Researcher: Which surface of the target, a CAP domain-containing protein from Sphingomonas, does this nanobody cover?

The target sequence is: MLARSARDWARYLARTGKFEHSPDSPWWSGPEGENLWAGTVNYYQPEAMVGLWASEKRAYKAGVFPNNSRTGRVEDVGHYTQLIWEKTGAVGCALERGRNEDFLVCRYTQAGNVLGERPI

The starting binder is: QVQLVESGGGLAKPGGSLRLSCVATGTISSYKIMGWYRQAPGKDRELVAEITSDGSTNYADSVKGRFTISRDDAKNAVYLQMSDLKSEDTAVYYCNIQLFRRGGFGLRANAYWGQGTRVTVSS

In silico complex, binder last:
């Protein structure tokens, strides 16, 4: 289920060239969490893509979401907070190739990045 | 959306020096990796040197101690000072830039290449 929903969205991004969260993975909280990555086609490997999300740890501080960034901007850590979200028990990912970019979509249940909750 | 213009290649004798320059124009993010790759005839393109926005550098083992990468953020330029040149340094040298952007939609990374500048080291 998660991998199929991730694939469907990644295919949409690849087909359209748009870079946006899916309608069924809304803003701060929703039924599924979603991490997105886009980059130059055939340049990056999946391990590097996930590594870039994980690198947000550098700016992460413990606390109540969305107050988890040393920079004051939750978007600087929001992929990392989903990666470490304690209540999240499942993940599904898909990588799809567009004209100019590769798109990685990962979907999470239970969704992370819930306002007023701690990631861990 | 980003253009890279290389200069400084040419012919050198063994033991000589060359300085490669690359200037990036267009929309340049503050977090980036700039570098030099090279491709000799019949070989795969290989990393020579790269420098990140925080100043960290990475060099291929074959050029350590002989080549120095540097940058000028005001000009969006990267330089490769090549010293003690050897015949095995003969290649087309390519400038590369990776631009990284974070936002509420996700993380985006784009890479661009220059057209290449030829370096020939011959006795």
């Amino acid at each position: 289920m998660l991998a199929r929903s991730a694939r469907d969205w990644a295919r949409y991004l690849a087909r359209t060239g748009k870079f946006e969260h899916s309608p069924d993975s809304p803003w701060w909280s929703g039924p599924e969490g979603e991490n997105l990555w886009a980059g130059t086609v055939n340049y990056y490997q999946p391990e590097a893509m996930v590594g870039l999300w994980a690198s947000e740890k550098r700016a992460y501080k413990a606390g109540v979401f969305p107050n988890n960034s040393r920079t004051g901007r939750v978007e600087d850590v929001g992929h990392y907070t989903q990666l470490i979200w304690e209540k999240t028990g499942a993940v599904g990912c898909a990588l799809e190739r567009g004209r100019n970019e590769d798109f990685l979509v990962c979907r999470y249940t239970q969704a992370g990045n819930v306002l007023g909750e701690r990631p861990i | 959306q980003v253009q890279l213009v290389e200069s400084g290649g040419g012919l050198a004798k063994p033991g000589g020096s060359l300085r490669l320059s690359c200037v990036a124009t267009g929309t340049i993010s503050s977090y980036k990796i700039m570098g030099w790759y090279r491709q000799a005839p019949g070989k795969d393109r290989e990393l020579v040197a790269e420098i990140t926005s925080d100043g960290s550098t990475n060099y291929a083992d074959s050029v350590k101690g002989r080549f120095t990468i540097s940058r000028d953020d005001a000009k969006n330029a990267v330089y490769l000072q090549m010293s003690d040149l050897k015949s095995e340094d003969t290649a087309v040298y390519y400038c590369n830039i990776q631009l990284f952007r974070r936002g509420g939609f996700g993380l985006r990374a784009n890479a661009y290449w220059g057209q290449g500048t030829r370096v020939t080291v011959s006795s």

Modeller: The site of interest spans helices, strands and neighbouring loops, although the starting binder cannot be placed on it reliably. All structures and binding outcomes here are computed, not measured.

Researcher: The first round is A111S, in the binder's CDR3 loop. Explain what it does to binding.

Modeller: Ala111 has no dependable contacts to begin with. The edit is predicted to impair binding, so the start remains the baseline. The serine variant has no reliable placement either, leaving the loss unexplained.

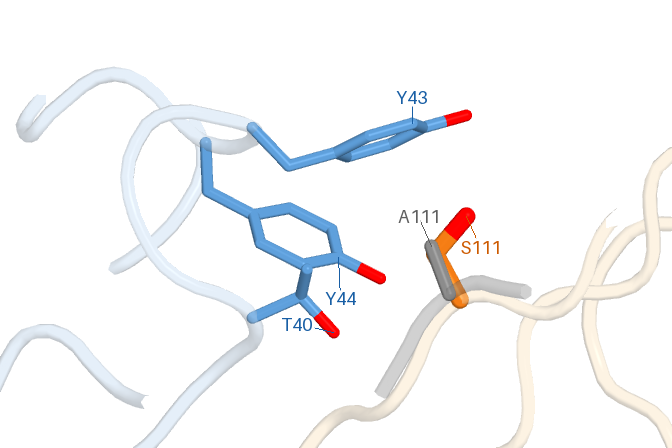
A111S near target Thr40, Tyr43 and Tyr44, with the old side chain gray, the new one orange and target residues blue. Only one of the repeated predictions is pictured each time, with dashes for its possible hydrogen bonds; the discussion ignores those that don't recur across predictions.

Researcher: How does N110Y, next door, look for binding?

Modeller: Asn110 likewise has no assignable partners. The edit looks promising: predicted binding improves, and it joins the baseline. The binder now has a defined placement, with its Tyr110 grazing target Thr40, Tyr44 and Glu101. The larger aromatic side chain may help settle CDR3 against the strands.

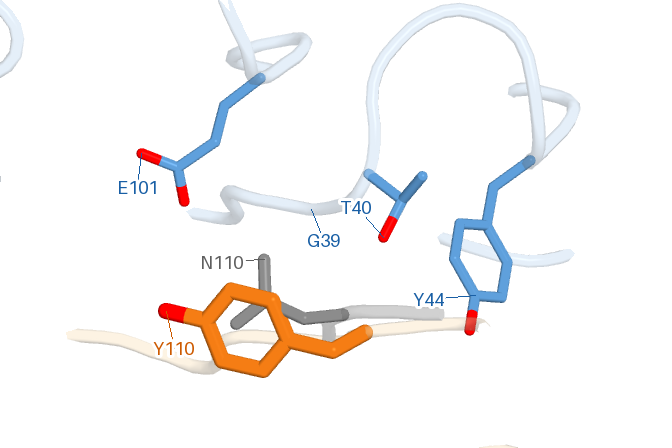
N110Y beside target Gly39, Thr40, Tyr44 and Glu101.

Researcher: Would you expect F105E, also in CDR3, to loosen the binder's hold?

Modeller: Binder Phe105 rests against target His21 and hydrogen-bonds to it through its own backbone. No, the modelled hold tightens, and the edit is kept. Glu105 retains that bond and lies against target Phe19, while binder Arg102 gains a backbone hydrogen bond to target Arg73. A flexible, polar side chain may let the loop seat better.

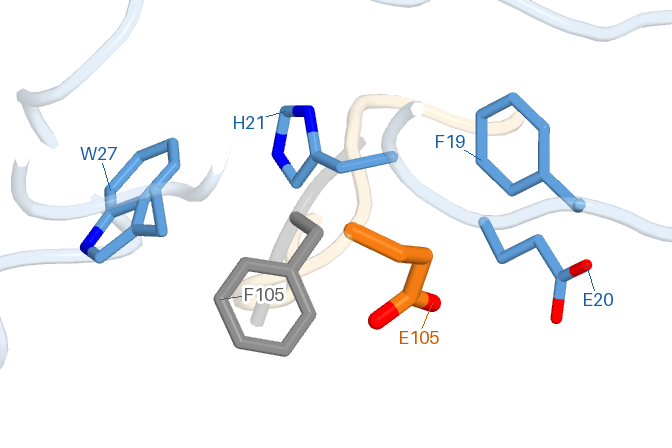
F105E with target Phe19, Glu20, His21 and Trp27.

Researcher: Compare the G103Q variant with the baseline: which binds more tightly?

Modeller: Gly103, in CDR3, only brushes target Glu75. The baseline is predicted to bind far more tightly. With glutamine, the binder loses its reliable placement, perhaps because the loop needs a backbone shape that glycine adopts most easily.

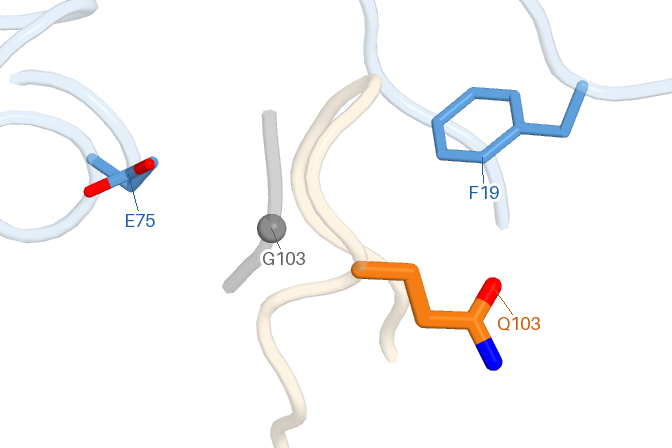
G103Q near target Phe19 and Glu75.

Researcher: Explain what S56R, in the binder's CDR2, does to binding.

Modeller: Ser56 has no persistent contact with the target. Predicted binding is essentially unchanged, and the edit is not kept. Arginine finds no lasting partner either, which probably explains the indifference.

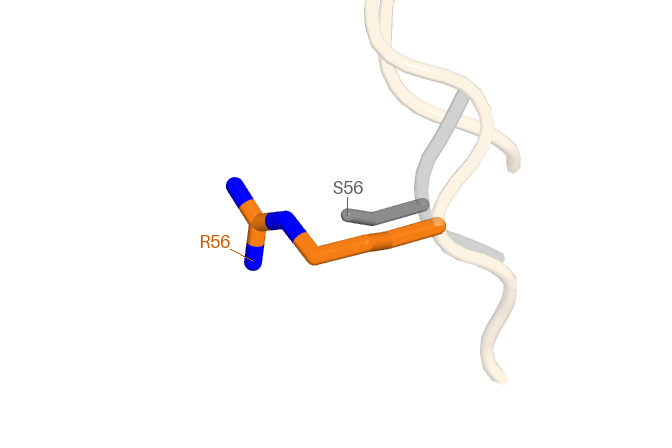
S56R, with no target residue close enough to draw.

Researcher: How does N96S look?

Modeller: Asn96, at the base of CDR3, hydrogen-bonds to target Tyr43. The edit looks poor; computed binding deteriorates. Ser96 loses steady contact, probably because it is too short. Binder Tyr37 picks up a hydrogen bond to that same tyrosine, apparently without compensating.

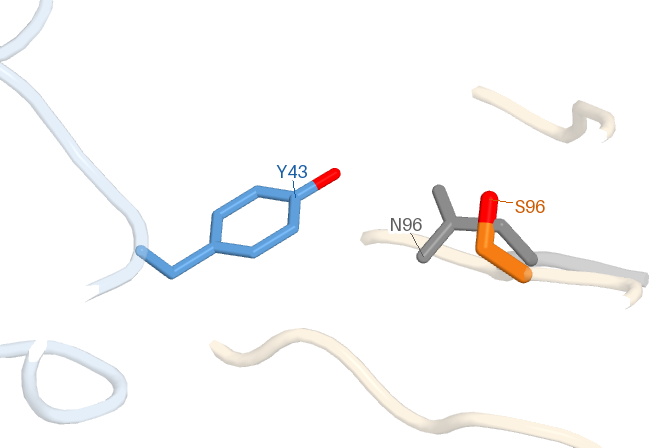
N96S beside target Tyr43.

Researcher: Would you expect Y31D, in the binder's CDR1, to loosen its hold?

Modeller: Tyr31 makes no sustained target contact. No, the predicted hold tightens greatly, and Y31D enters the baseline. Asp31 has no steady partner either, although binder Tyr110 now sits against target Gly39. The effect may be indirect; the contacts do not explain its size.

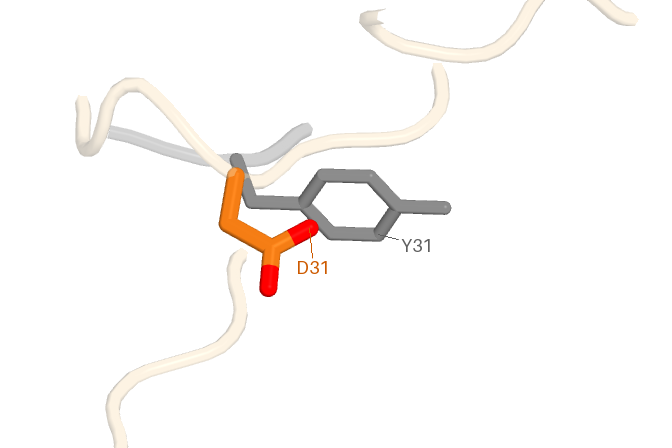
Y31D, with no target residue within drawing range.

Researcher: Which binds more tightly, the A109G variant or this baseline?

Modeller: Ala109, in CDR3, nestles against target Trp37 and Tyr44, and its backbone pairs with those of target Ala38 and Thr40. The baseline wins in the predictions. Glycine keeps the backbone bonds but loses both aromatic contacts, suggesting that the methyl group fills a useful space. Binder Phe100 gains contact with target Tyr44, but binder Arg102 loses its packing against target Asp76, and binder Arg108 its salt bridge to target Glu101.

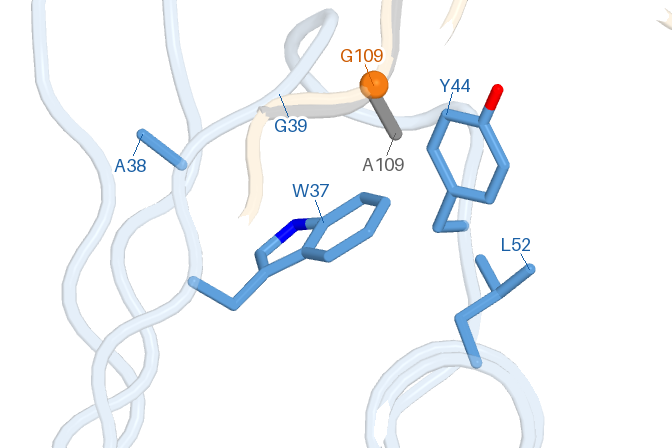
A109G among target Trp37, Ala38, Gly39, Tyr44 and Leu52.

Researcher: Explain what F100Y does to binding.

Modeller: Phe100, in CDR3, leans on target Leu52 in a helix. The edit impairs modelled binding. Tyrosine keeps that contact, so no lost partner explains the drop. Its hydroxyl may be costly to bury beside a hydrophobic residue.

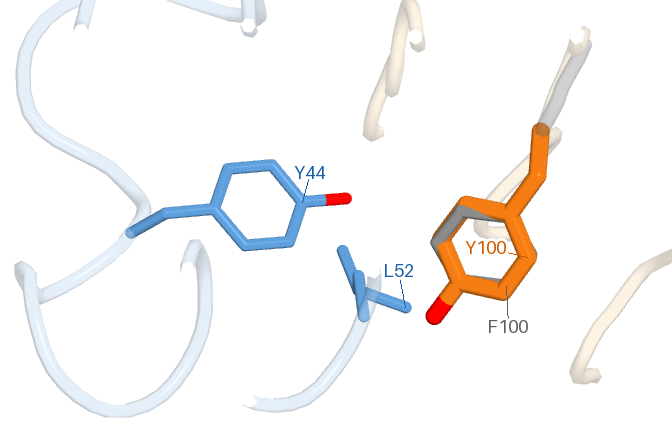
F100Y near target Tyr44 and Leu52.

Researcher: How does G103Y look for binding?

Modeller: In the current baseline, binder Gly103 skims target Glu75 and His79. The edit looks very poor; predicted binding deteriorates sharply. Tyrosine makes only the same faint contacts, while binder Arg102 loses its hydrogen bond to the backbone of target Leu52, and binder Tyr110 leaves target Gly39. As with glutamine, adding a side chain seems to disturb the wider loop.

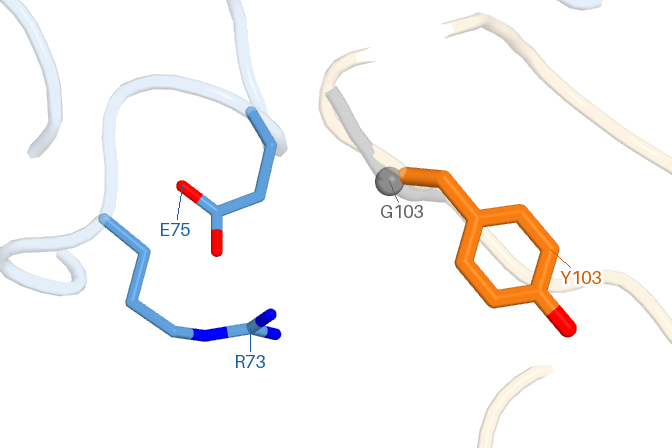
G103Y beside target Arg73 and Glu75.

Researcher: Would you expect R102N to loosen the hold?

Modeller: Arg102, in CDR3, lies against target Glu56 and Asp76 and forms a salt bridge with the former. It also hydrogen-bonds to the target's Ser55, Leu52 backbone and, through its own backbone, Arg73. Yes, the computed hold loosens greatly. Asparagine manages only hydrogen bonds to target Glu56 and the backbone of target Glu75. It probably lacks the reach and positive charge that suit this acidic patch.

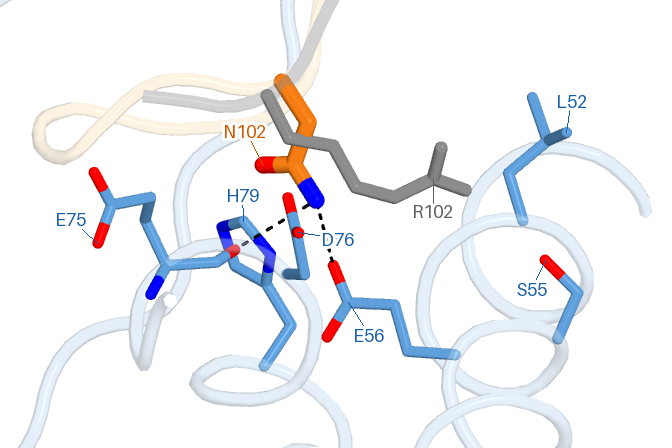
R102N among target Leu52, Ser55, Glu56, Glu75, Asp76 and His79.

Researcher: Compare G103F with the baseline: which binds more tightly?

Modeller: Again, binder Gly103 has just glancing contact with target Glu75 and His79. The baseline is expected to bind more tightly. Phenylalanine adds no new partner, and binder Tyr110 loses contact with target Gly39. The penalty is smaller than with tyrosine or glutamine, but all three suggest a need for glycine's small size or flexibility.

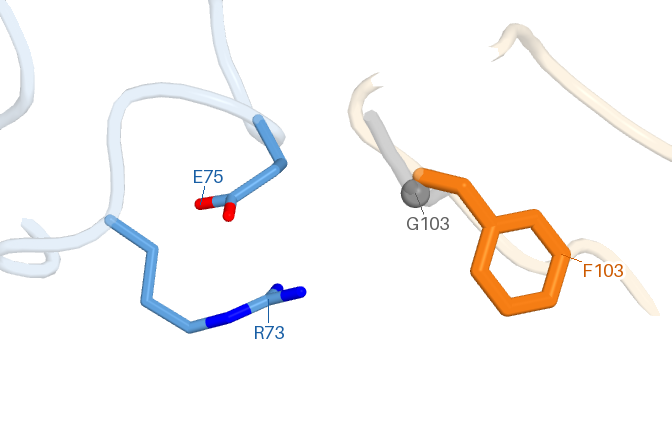
G103F beside target Arg73 and Glu75.

Researcher: Explain what R108W does to binding.

Modeller: Arg108, in CDR3, rests on target Phe19 and forms a salt bridge with target Glu101. The edit severely impairs predicted binding. The variant cannot be positioned with confidence, so its contacts are unknown. Losing the charge pair and adding a rigid, bulky ring could both contribute.

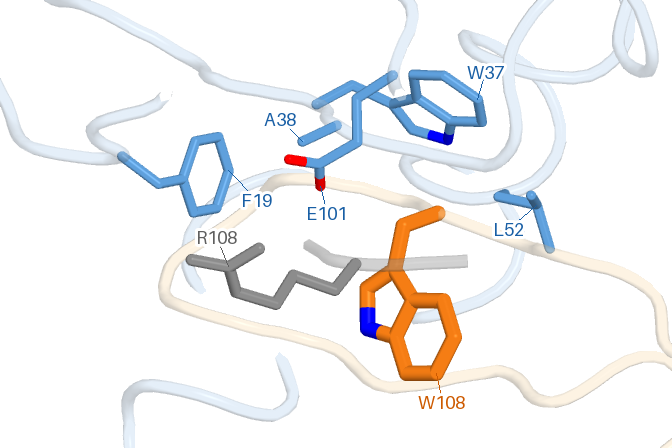
R108W laid onto the earlier design's pose, with target Phe19, Trp37, Ala38, Leu52 and Glu101.

Researcher: How does R102L look?

Modeller: Binder Arg102 holds the polar network around target Ser55 and Glu56. The edit looks very poor, with a large fall in modelled binding. Leucine touches target Glu75 and Asp76 but makes no hydrogen bond or salt bridge. Binder Leu107 also loses contact with target Trp53, and binder Tyr110 with target Gly39. Together with asparagine, this suggests that neither neutral polarity nor hydrophobic bulk can replace arginine.

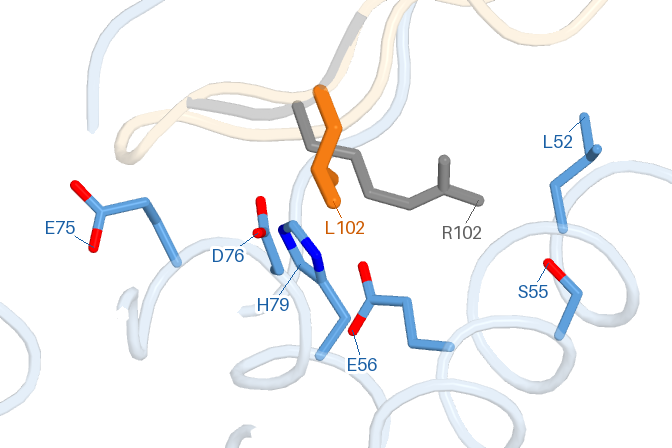
R102L among target Leu52, Ser55, Glu56, Glu75, Asp76 and His79.

Researcher: Would you expect Y110F to loosen the hold?

Modeller: Binder Tyr110 lies against target Gly39 and Glu101 and hydrogen-bonds to the latter. Yes, it is predicted to loosen. Phenylalanine merely brushes target Thr40, Tyr44 and Glu101. Binder Arg108 and Ala111 gain contacts with target Ala38 and Thr40, respectively, while binder Arg102 comes away from target Asp76. The tyrosine hydroxyl probably anchors the ring through its bond to the glutamate.

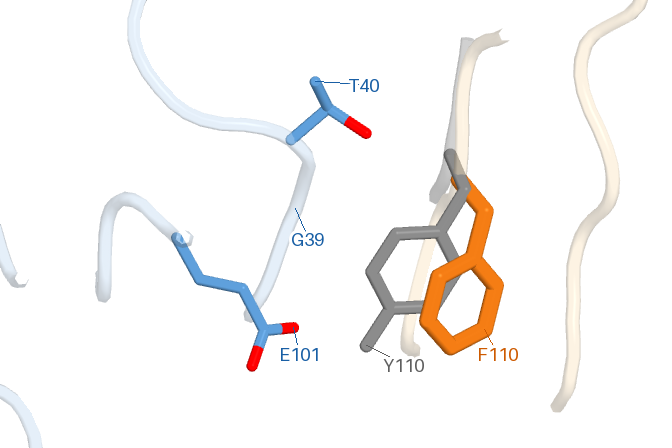
Y110F near target Gly39, Thr40 and Glu101.

Researcher: Which design is best overall?

Modeller: The one carrying Y31D+F105E+N110Y. It is predicted to bind far better than the start, with moderate confidence in its interface.

Its sequence is: QVQLVESGGGLAKPGGSLRLSCVATGTISSDKIMGWYRQAPGKDRELVAEITSDGSTNYADSVKGRFTISRDDAKNAVYLQMSDLKSEDTAVYYCNIQLFRRGGEGLRAYAYWGQGTRVTVSS

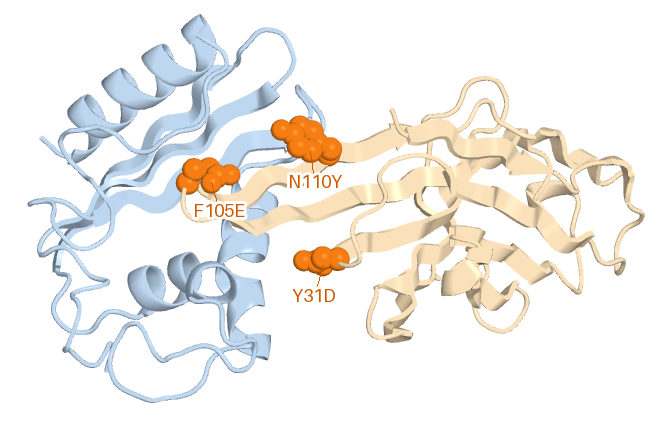
The final complex, with the target pale blue, the binder pale orange and the side chains of Y31D+F105E+N110Y as orange spheres.

Researcher: What does this target want from a binder?

Modeller: The predictions favor an interface carried by CDR3. Binder Leu107 and Ala109 pair their backbones with the target strand at Leu36, Ala38 and Thr40, while their nonpolar side chains cover target Trp37 and its surroundings. Binder Asn96, Gln98, Ala111 and framework Trp113 gather around target Tyr43, and the backbones of binder Gly104 and Glu105 bond to target His21.

In the binder, they favor long, positive side chains at 102 and 108, facing target Glu56 and Glu101, and a hydroxyl-bearing ring at 110. They also prefer phenylalanine at 100, asparagine's reach at 96, alanine at 109, glutamate over phenylalanine at 105 and, for unclear reasons, aspartate over tyrosine at 31.

They argue against putting a large side chain on binder Gly103, neutralizing either arginine, trimming positions 96, 109 or 110, and adding a hydroxyl at 100 or 111.